User: The target is a Sel1 repeat family protein from Jiella: MDIQGFLASVENGGAYVEADLLVDLGMRAALGRDGGVDLVSAHMYFNLADRKGAAGAAVYRQDVAQQMTRAEIVQALKAARHWLSLH
The starting nanobody is: QVQLVESGGGLVQAGGSLRLSCAASGLTDSIIVVGWFRQAPGKEREFVAAILRGSLTYYADSVKGRFTISRDNSKNTQYLQMNSLKPEDTAVYYCAAHRKTGSLGPYDFDYWGQGTQVTVSS

Backbone model:
């Protein structure tokens, strides 16, 4: 799903369905399903999923954070705030 | 430098099980993701499963519930337990690893094994 499709799904009010999608996006990013490992994006997706009440998302975020530098975590938090500011 | 060696492939009847192993050697301390990909003749390589250091796992839909990835950090080895095998699972299975550098991502998998053949007969 591209960024515009993701933002549209967040706005539609299907919180639990959208939260599960965010968890899947986080998993794909963290574990290289699409060929690349991106811990910053994974942390951001799990953070957003946790805000929407996805069970387990906070634990997944913590698991990813254990493999990240402090600078990477700061970047992920900024990315989450940026996405929220666009909506 | 990291080297990955797969083992455990072979011929098995449909409905059977196999356990693949991937042993890592070299500068393994910074490996944070290990995964499995597979490629059948004439098809593109596809994702099967991966595990993050710790416990986080992810599976392709086609294998979910049948395959289990696990990691033994004390041996620098990860395993793919394949149950309820189908002829469609016939492929060369590759182990892959991502090593954390310190640079910001995203990054491709850095290291690949030579592959191990799995053949599932009907």
């Amino acid at each position: 799903m591209d960024i515009q499709g993701f933002l549209a799904s967040v706005e539609n009010g299907g919180a639990y369905v959208e939260a599960d999608l965010l968890v899947d996006l986080g998993m794909r990013a963290a574990l290289g399903r699409d060929g690349g490992v991106d811990l910053v994006s994974a942390h951001m997706y799990f953070n957003l999923a946790d805000r929407k009440g996805a069970a387990g998302a906070a634990v997944y975020r913590q698991d990813v954070a254990q493999q990240m530098t402090r600078a990477e975590i700061v970047q992920a938090l900024k990315a989450a705030r940026h996405w929220l500011s666009l909506h | 430098q990291v080297q990955l060696v797969e083992s455990g492939g072979g011929l098995v009847q449909a409905g059977g099980s196999l356990r693949l192993s991937c042993a890592a050697s070299g500068l393994t301390d910074s490996i944070i993701v290990v995964g499995w990909f597979r490629q059948a003749p004439g098809k593109e390589r596809e994702f099967v499963a991966a595990i993050l250091r710790g416990s986080l796992t992810y599976y392709a839909d086609s294998v979910k519930g049948r395959f289990t990835i696990s990691r033994d950090n004390s041996k620098n080895t990860q395993y793919l337990q394949m149950n309820s095998l189908k002829p469609e699972d016939t492929a060369v299975y590759y182990c892959a690893a991502h090593r954390k550098t310190g640079s910001l991502g995203p990054y491709d998998f850095d290291y690949w094994g030579q592959g191990t053949q799995v053949t599932v007969s009907s």
How does it sit?

Expert: Numbering each chain sequentially, the binder's CDR2 lies against target helix residues, including M27, L31, Y60, V64 and Q67. CDR1 touches target L31, V37 and L39, while CDR3 follows the target loop around V37 and reaches target E72. All structures and outcomes here are computed, not measured.

User: Does binding get worse or better with Y58->D?

Expert: Better, the prediction says. In CDR2, tyrosine hydrogen-bonds to target D24 and touches M27, R28, L31 and R33. Aspartate trades that spread for a salt bridge to R33, plausibly the source of the gain. Binder R53 also gains a backbone hydrogen bond to target Q67. This becomes the current lead.

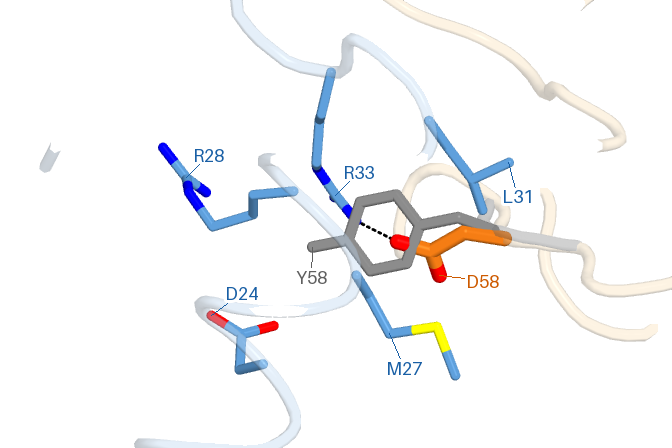
Y58->D beside target D24, L31 and R33, with the old side chain gray, the new orange and target residues blue. Only one of the repeated predictions is pictured each time, with dashes for its possible hydrogen bonds; the text follows the consensus of the predictions, so the two can differ.

User: Predict the consequence of S55->G + G105->T + P106->G + Y107->R for target engagement.

Expert: Probably stronger engagement. In CDR3, R107 keeps tyrosine's backbone hydrogen bond to target V37, settles along G36 to D38 and forms a salt bridge with D38. The other substituted residues make no lasting contact, though binder S103 now meets target E72. The charge pair is an attractive explanation, but no substitution is isolated. All four carry forward into the current lead.

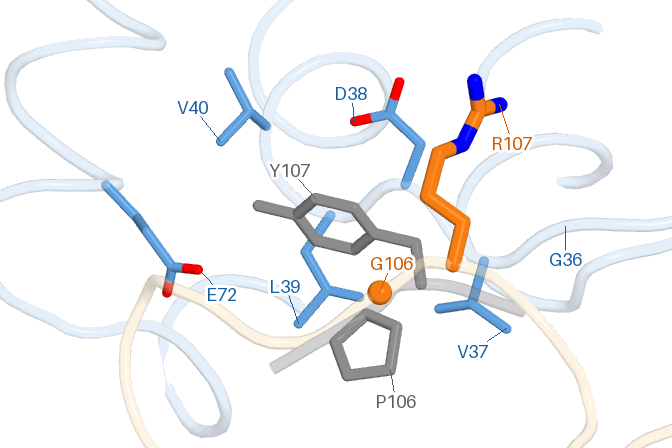
Y107->R and P106->G near target G36, V37 and D38.

User: Does L52->I leave binding unchanged?

Expert: No, predicted binding goes down. This CDR2 leucine rests against target V64 and Q67; isoleucine keeps only Q67. The binder also loses R53's backbone bond to Q67 and S103's contact with target E72. Branching nearer the backbone may spoil the fit.

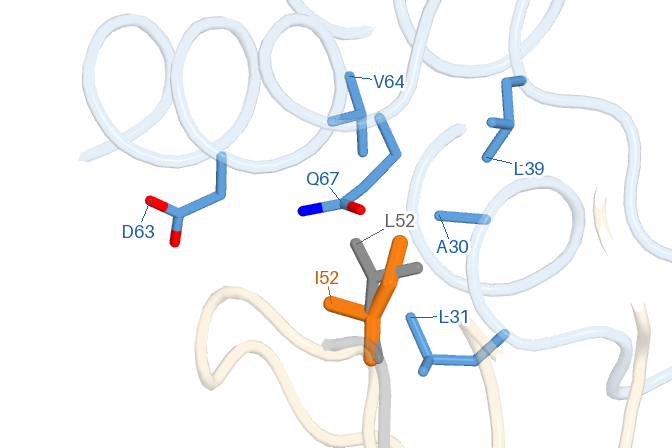
L52->I beside target V64 and Q67.

User: Is complex formation favoured or disfavoured by G102->S?

Expert: Neither; it is predicted to be about the same. This CDR3 glycine only grazes target T69 and E72, and serine finds no steady partner. Binder L104 replaces S103 against E72. The current lead stays.

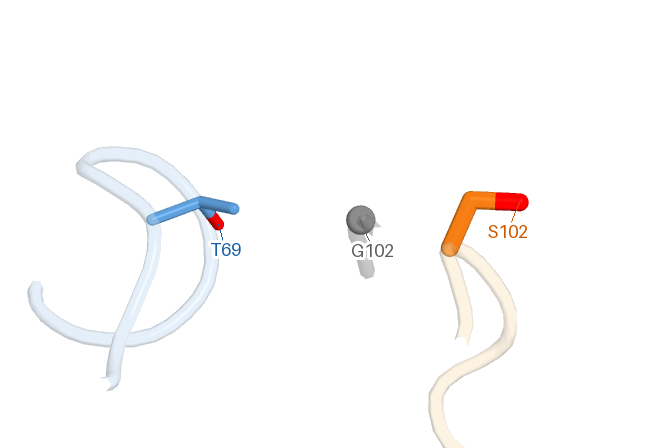
G102->S near target T69.

User: I need a binder at least as good as the current lead. Does L52->Q clear that bar?

Expert: No, it is predicted to fall far short. Glutamine merely brushes target V64, Q67 and their neighbours, and the same R53 and S103 contacts vanish as with isoleucine, although binder K100 reaches Q67. The site seems to need both leucine's shape and its nonpolar character.

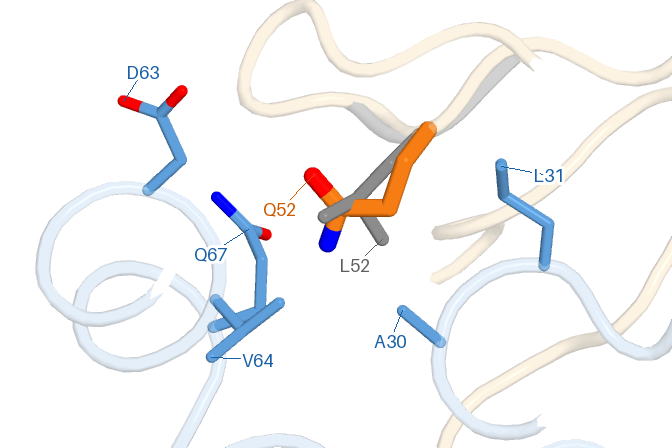
L52->Q among target L31, V64 and Q67.

User: Is A50->P + Y59->D + R107->D + F109->D predicted to strengthen or weaken binding?

Expert: To weaken it greatly, with no reliable bound arrangement emerging. In the current lead, binder A50 touches target L31, Y59's backbone bonds to target R33, R107 pairs with target D38, and F109 covers target G32 and V37. Aspartate at 107 could repel D38, but the blame cannot be divided.

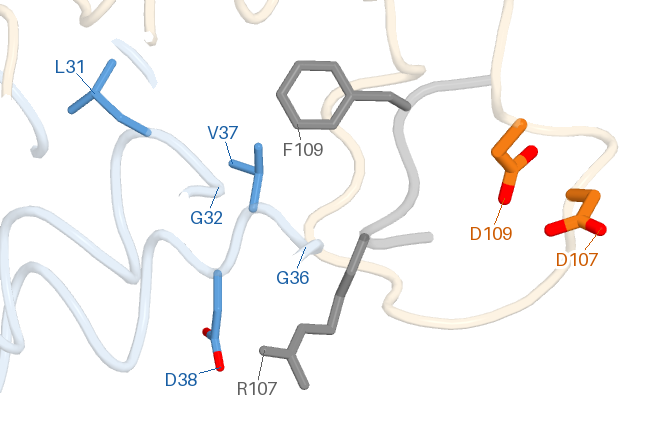
R107->D and F109->D laid onto the earlier design's pose, near target G32, V37 and D38.

User: Is binding worse or better with Y59->I?

Expert: Most likely neither, by the prediction. The CDR2 backbone bond to target R33 fades to a glancing contact, so neither that bond nor the ring looks essential. The current lead keeps tyrosine.

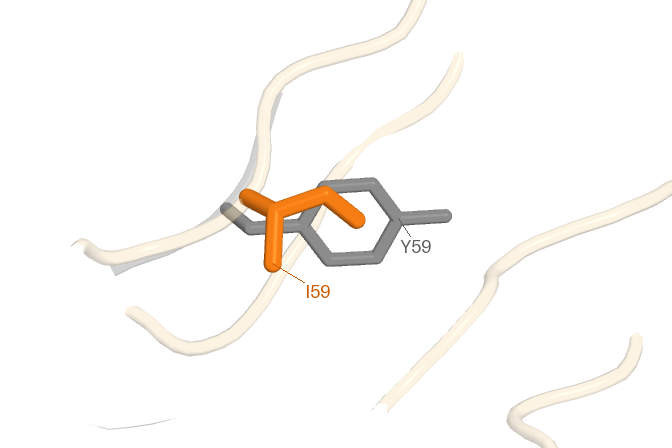
Y59->I, with no target residue close enough to draw.

User: What should R53->Y + T57->F + G102->K + S103->E do to engagement?

Expert: Probably make it much weaker. Binder Y53 keeps the backbone bond to target Q67 but loses arginine's additional hydrogen bond. E103 gives up serine's hydrogen bond to target T69 and contact with E72, whose charge may repel it. Positions 57 and 102 remain marginal. Binder D58 also leaves target L31, and Y59 loses its bond to target R33. No single cause is isolated.

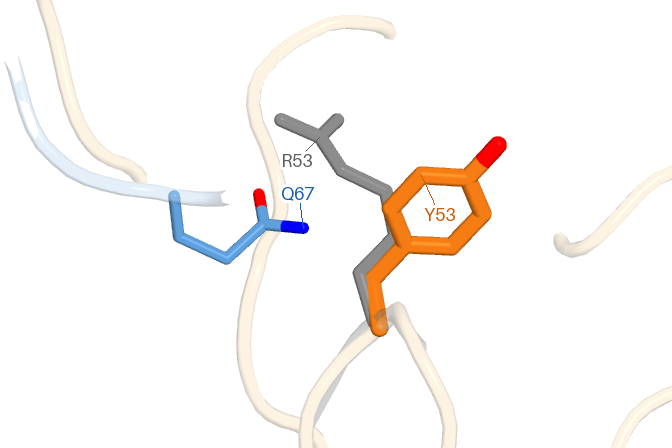
R53->Y beside target Q67.

User: Is binding unchanged by L56->I?

Expert: No, it is expected to drop. This CDR2 leucine nestles among target M27, L31, F46 and Y60. Isoleucine exchanges F46 for D63, and binder R53 loses its backbone bond to target Q67. Leucine probably reaches into this hydrophobic patch better.

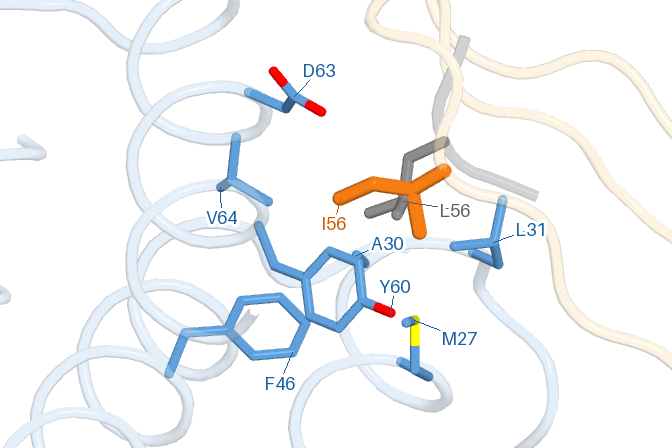
L56->I among target M27, L31, F46, Y60 and D63.

User: Does V33->L favour or disfavour complex formation?

Expert: It is predicted to disfavour it strongly. This CDR1 valine fits against target L31 and V37; with leucine, the model finds no convincing complex. Both are hydrophobic, so size or shape is the likely problem.

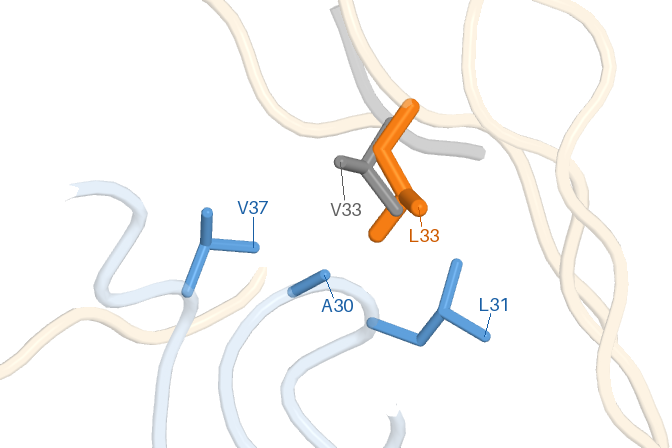
V33->L beside target L31 and V37.

User: Does A50->F at least match the current lead?

Expert: No, its computed binding falls far short, and its placement is uncertain. This CDR2 alanine sits directly against target L31, probably leaving no room for a ring.

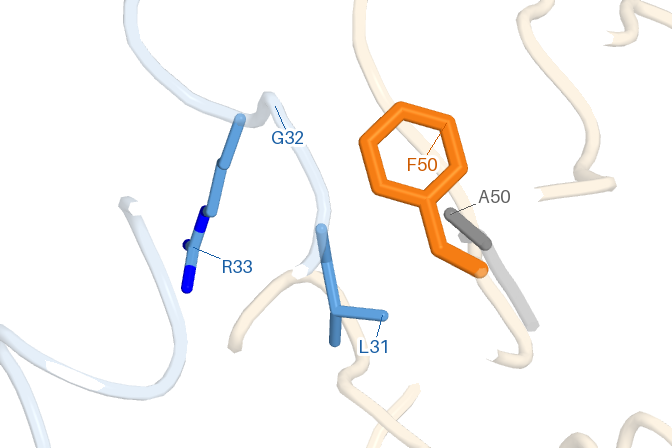
A50->F near target L31, G32 and R33.

User: Would V33->I + L56->G + H98->Y + D108->S strengthen or weaken binding?

Expert: It is predicted to weaken it sharply, leaving no dependable pose. Glycine removes the side chain that fills the target's M27, L31, F46 and Y60 patch. Binder V33 and H98, both touching target V37, grow larger, while D108 only skims target G35 to begin with. Any of them could contribute.

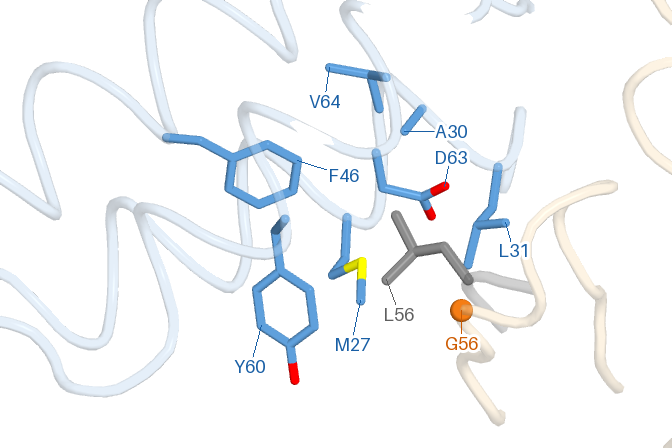
L56->G among target M27, L31, F46 and Y60.

User: Does binding get worse or better with D58->W?

Expert: Much worse, most likely, and the model cannot place the binder confidently. In the current lead, aspartate touches target L31 and pairs with R33. Tryptophan cannot form that salt bridge.

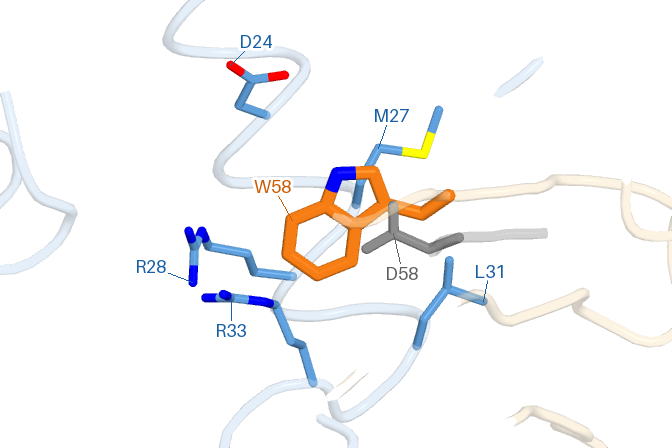
D58->W near target R28, L31 and R33.

User: Predict the consequence of D58->Y.

Expert: Probably far weaker engagement, again without a trustworthy pose. Tyrosine does find a pose in the starting design, so bulk alone cannot explain this. With the other substitutions present, the binder may depend more on pairing with target R33.

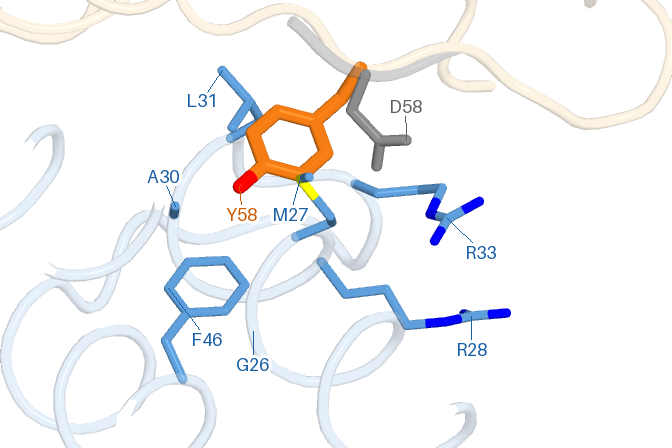
D58->Y laid onto the earlier design's pose, near target M27, L31 and R33.

User: Does G54->Q leave binding as it is?

Expert: No, predicted binding falls steeply. Glycine hardly touches target Q67, and glutamine makes no steady contact, but neighbouring binder R53 loses its backbone bond to Q67. Direct contacts explain little; CDR2 may need glycine's backbone freedom here.

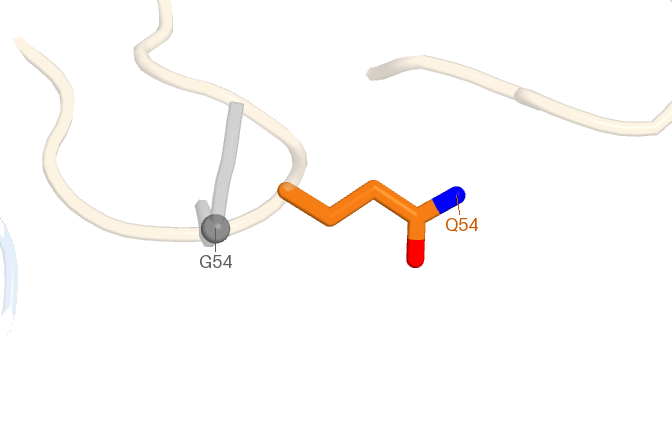
G54->Q, with no target residue near enough to draw.

User: Is complex formation favoured or disfavoured by K100->M?

Expert: Strongly disfavoured, in the prediction. This CDR3 lysine lies against target L39 and forms a salt bridge with E72. Methionine loses both and touches target Q67 and T69 instead. Binder I32 also gains Q67, but R53's backbone bond and S103's E72 contact disappear. The positive charge probably helps position the loop.

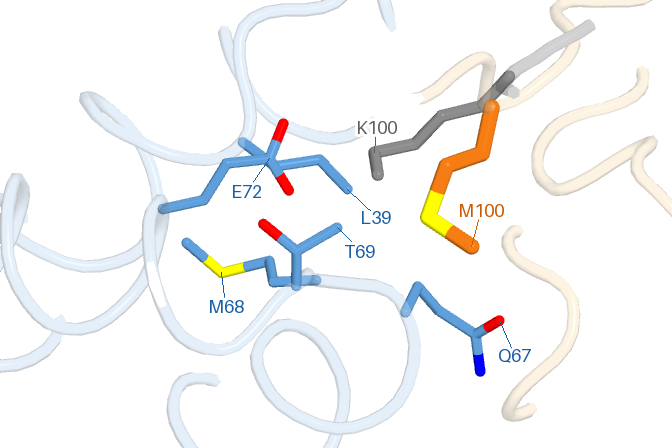
K100->M near target L39, Q67, T69 and E72.

User: Which candidate is best overall?

Expert: The one carrying S55->G + Y58->D + G105->T + P106->G + Y107->R, predicted to bind far better than the start, with a confidently modelled interface.
Its sequence is: QVQLVESGGGLVQAGGSLRLSCAASGLTDSIIVVGWFRQAPGKEREFVAAILRGGLTDYADSVKGRFTISRDNSKNTQYLQMNSLKPEDTAVYYCAAHRKTGSLTGRDFDYWGQGTQVTVSS

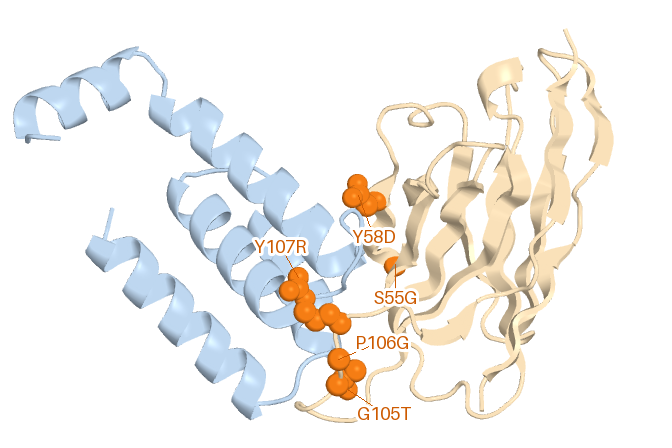
The final complex, target pale blue and binder pale orange, with side chains that differ from the start as orange spheres.

User: What does this target want from a binder?

Expert: The predictions favour closely fitted nonpolar contacts flanked by complementary charges. On the binder, that means leucine at 52 against target V64, leucine at 56 in the patch around target F46, and compact V33 and A50 against target L31. Binder D58 pairs with target R33, K100 with target E72, and R107 with target D38, though R107 is never tested alone. Binder G54 is worth keeping, perhaps to support R53's backbone bond to target Q67.

Positions 59 and 102 tolerate the single substitutions tried. The predictions argue against extra bulk at 33 or 50, aromatics at 58, an uncharged residue at 100, and even the seemingly mild exchange of leucine for isoleucine at 52 or 56.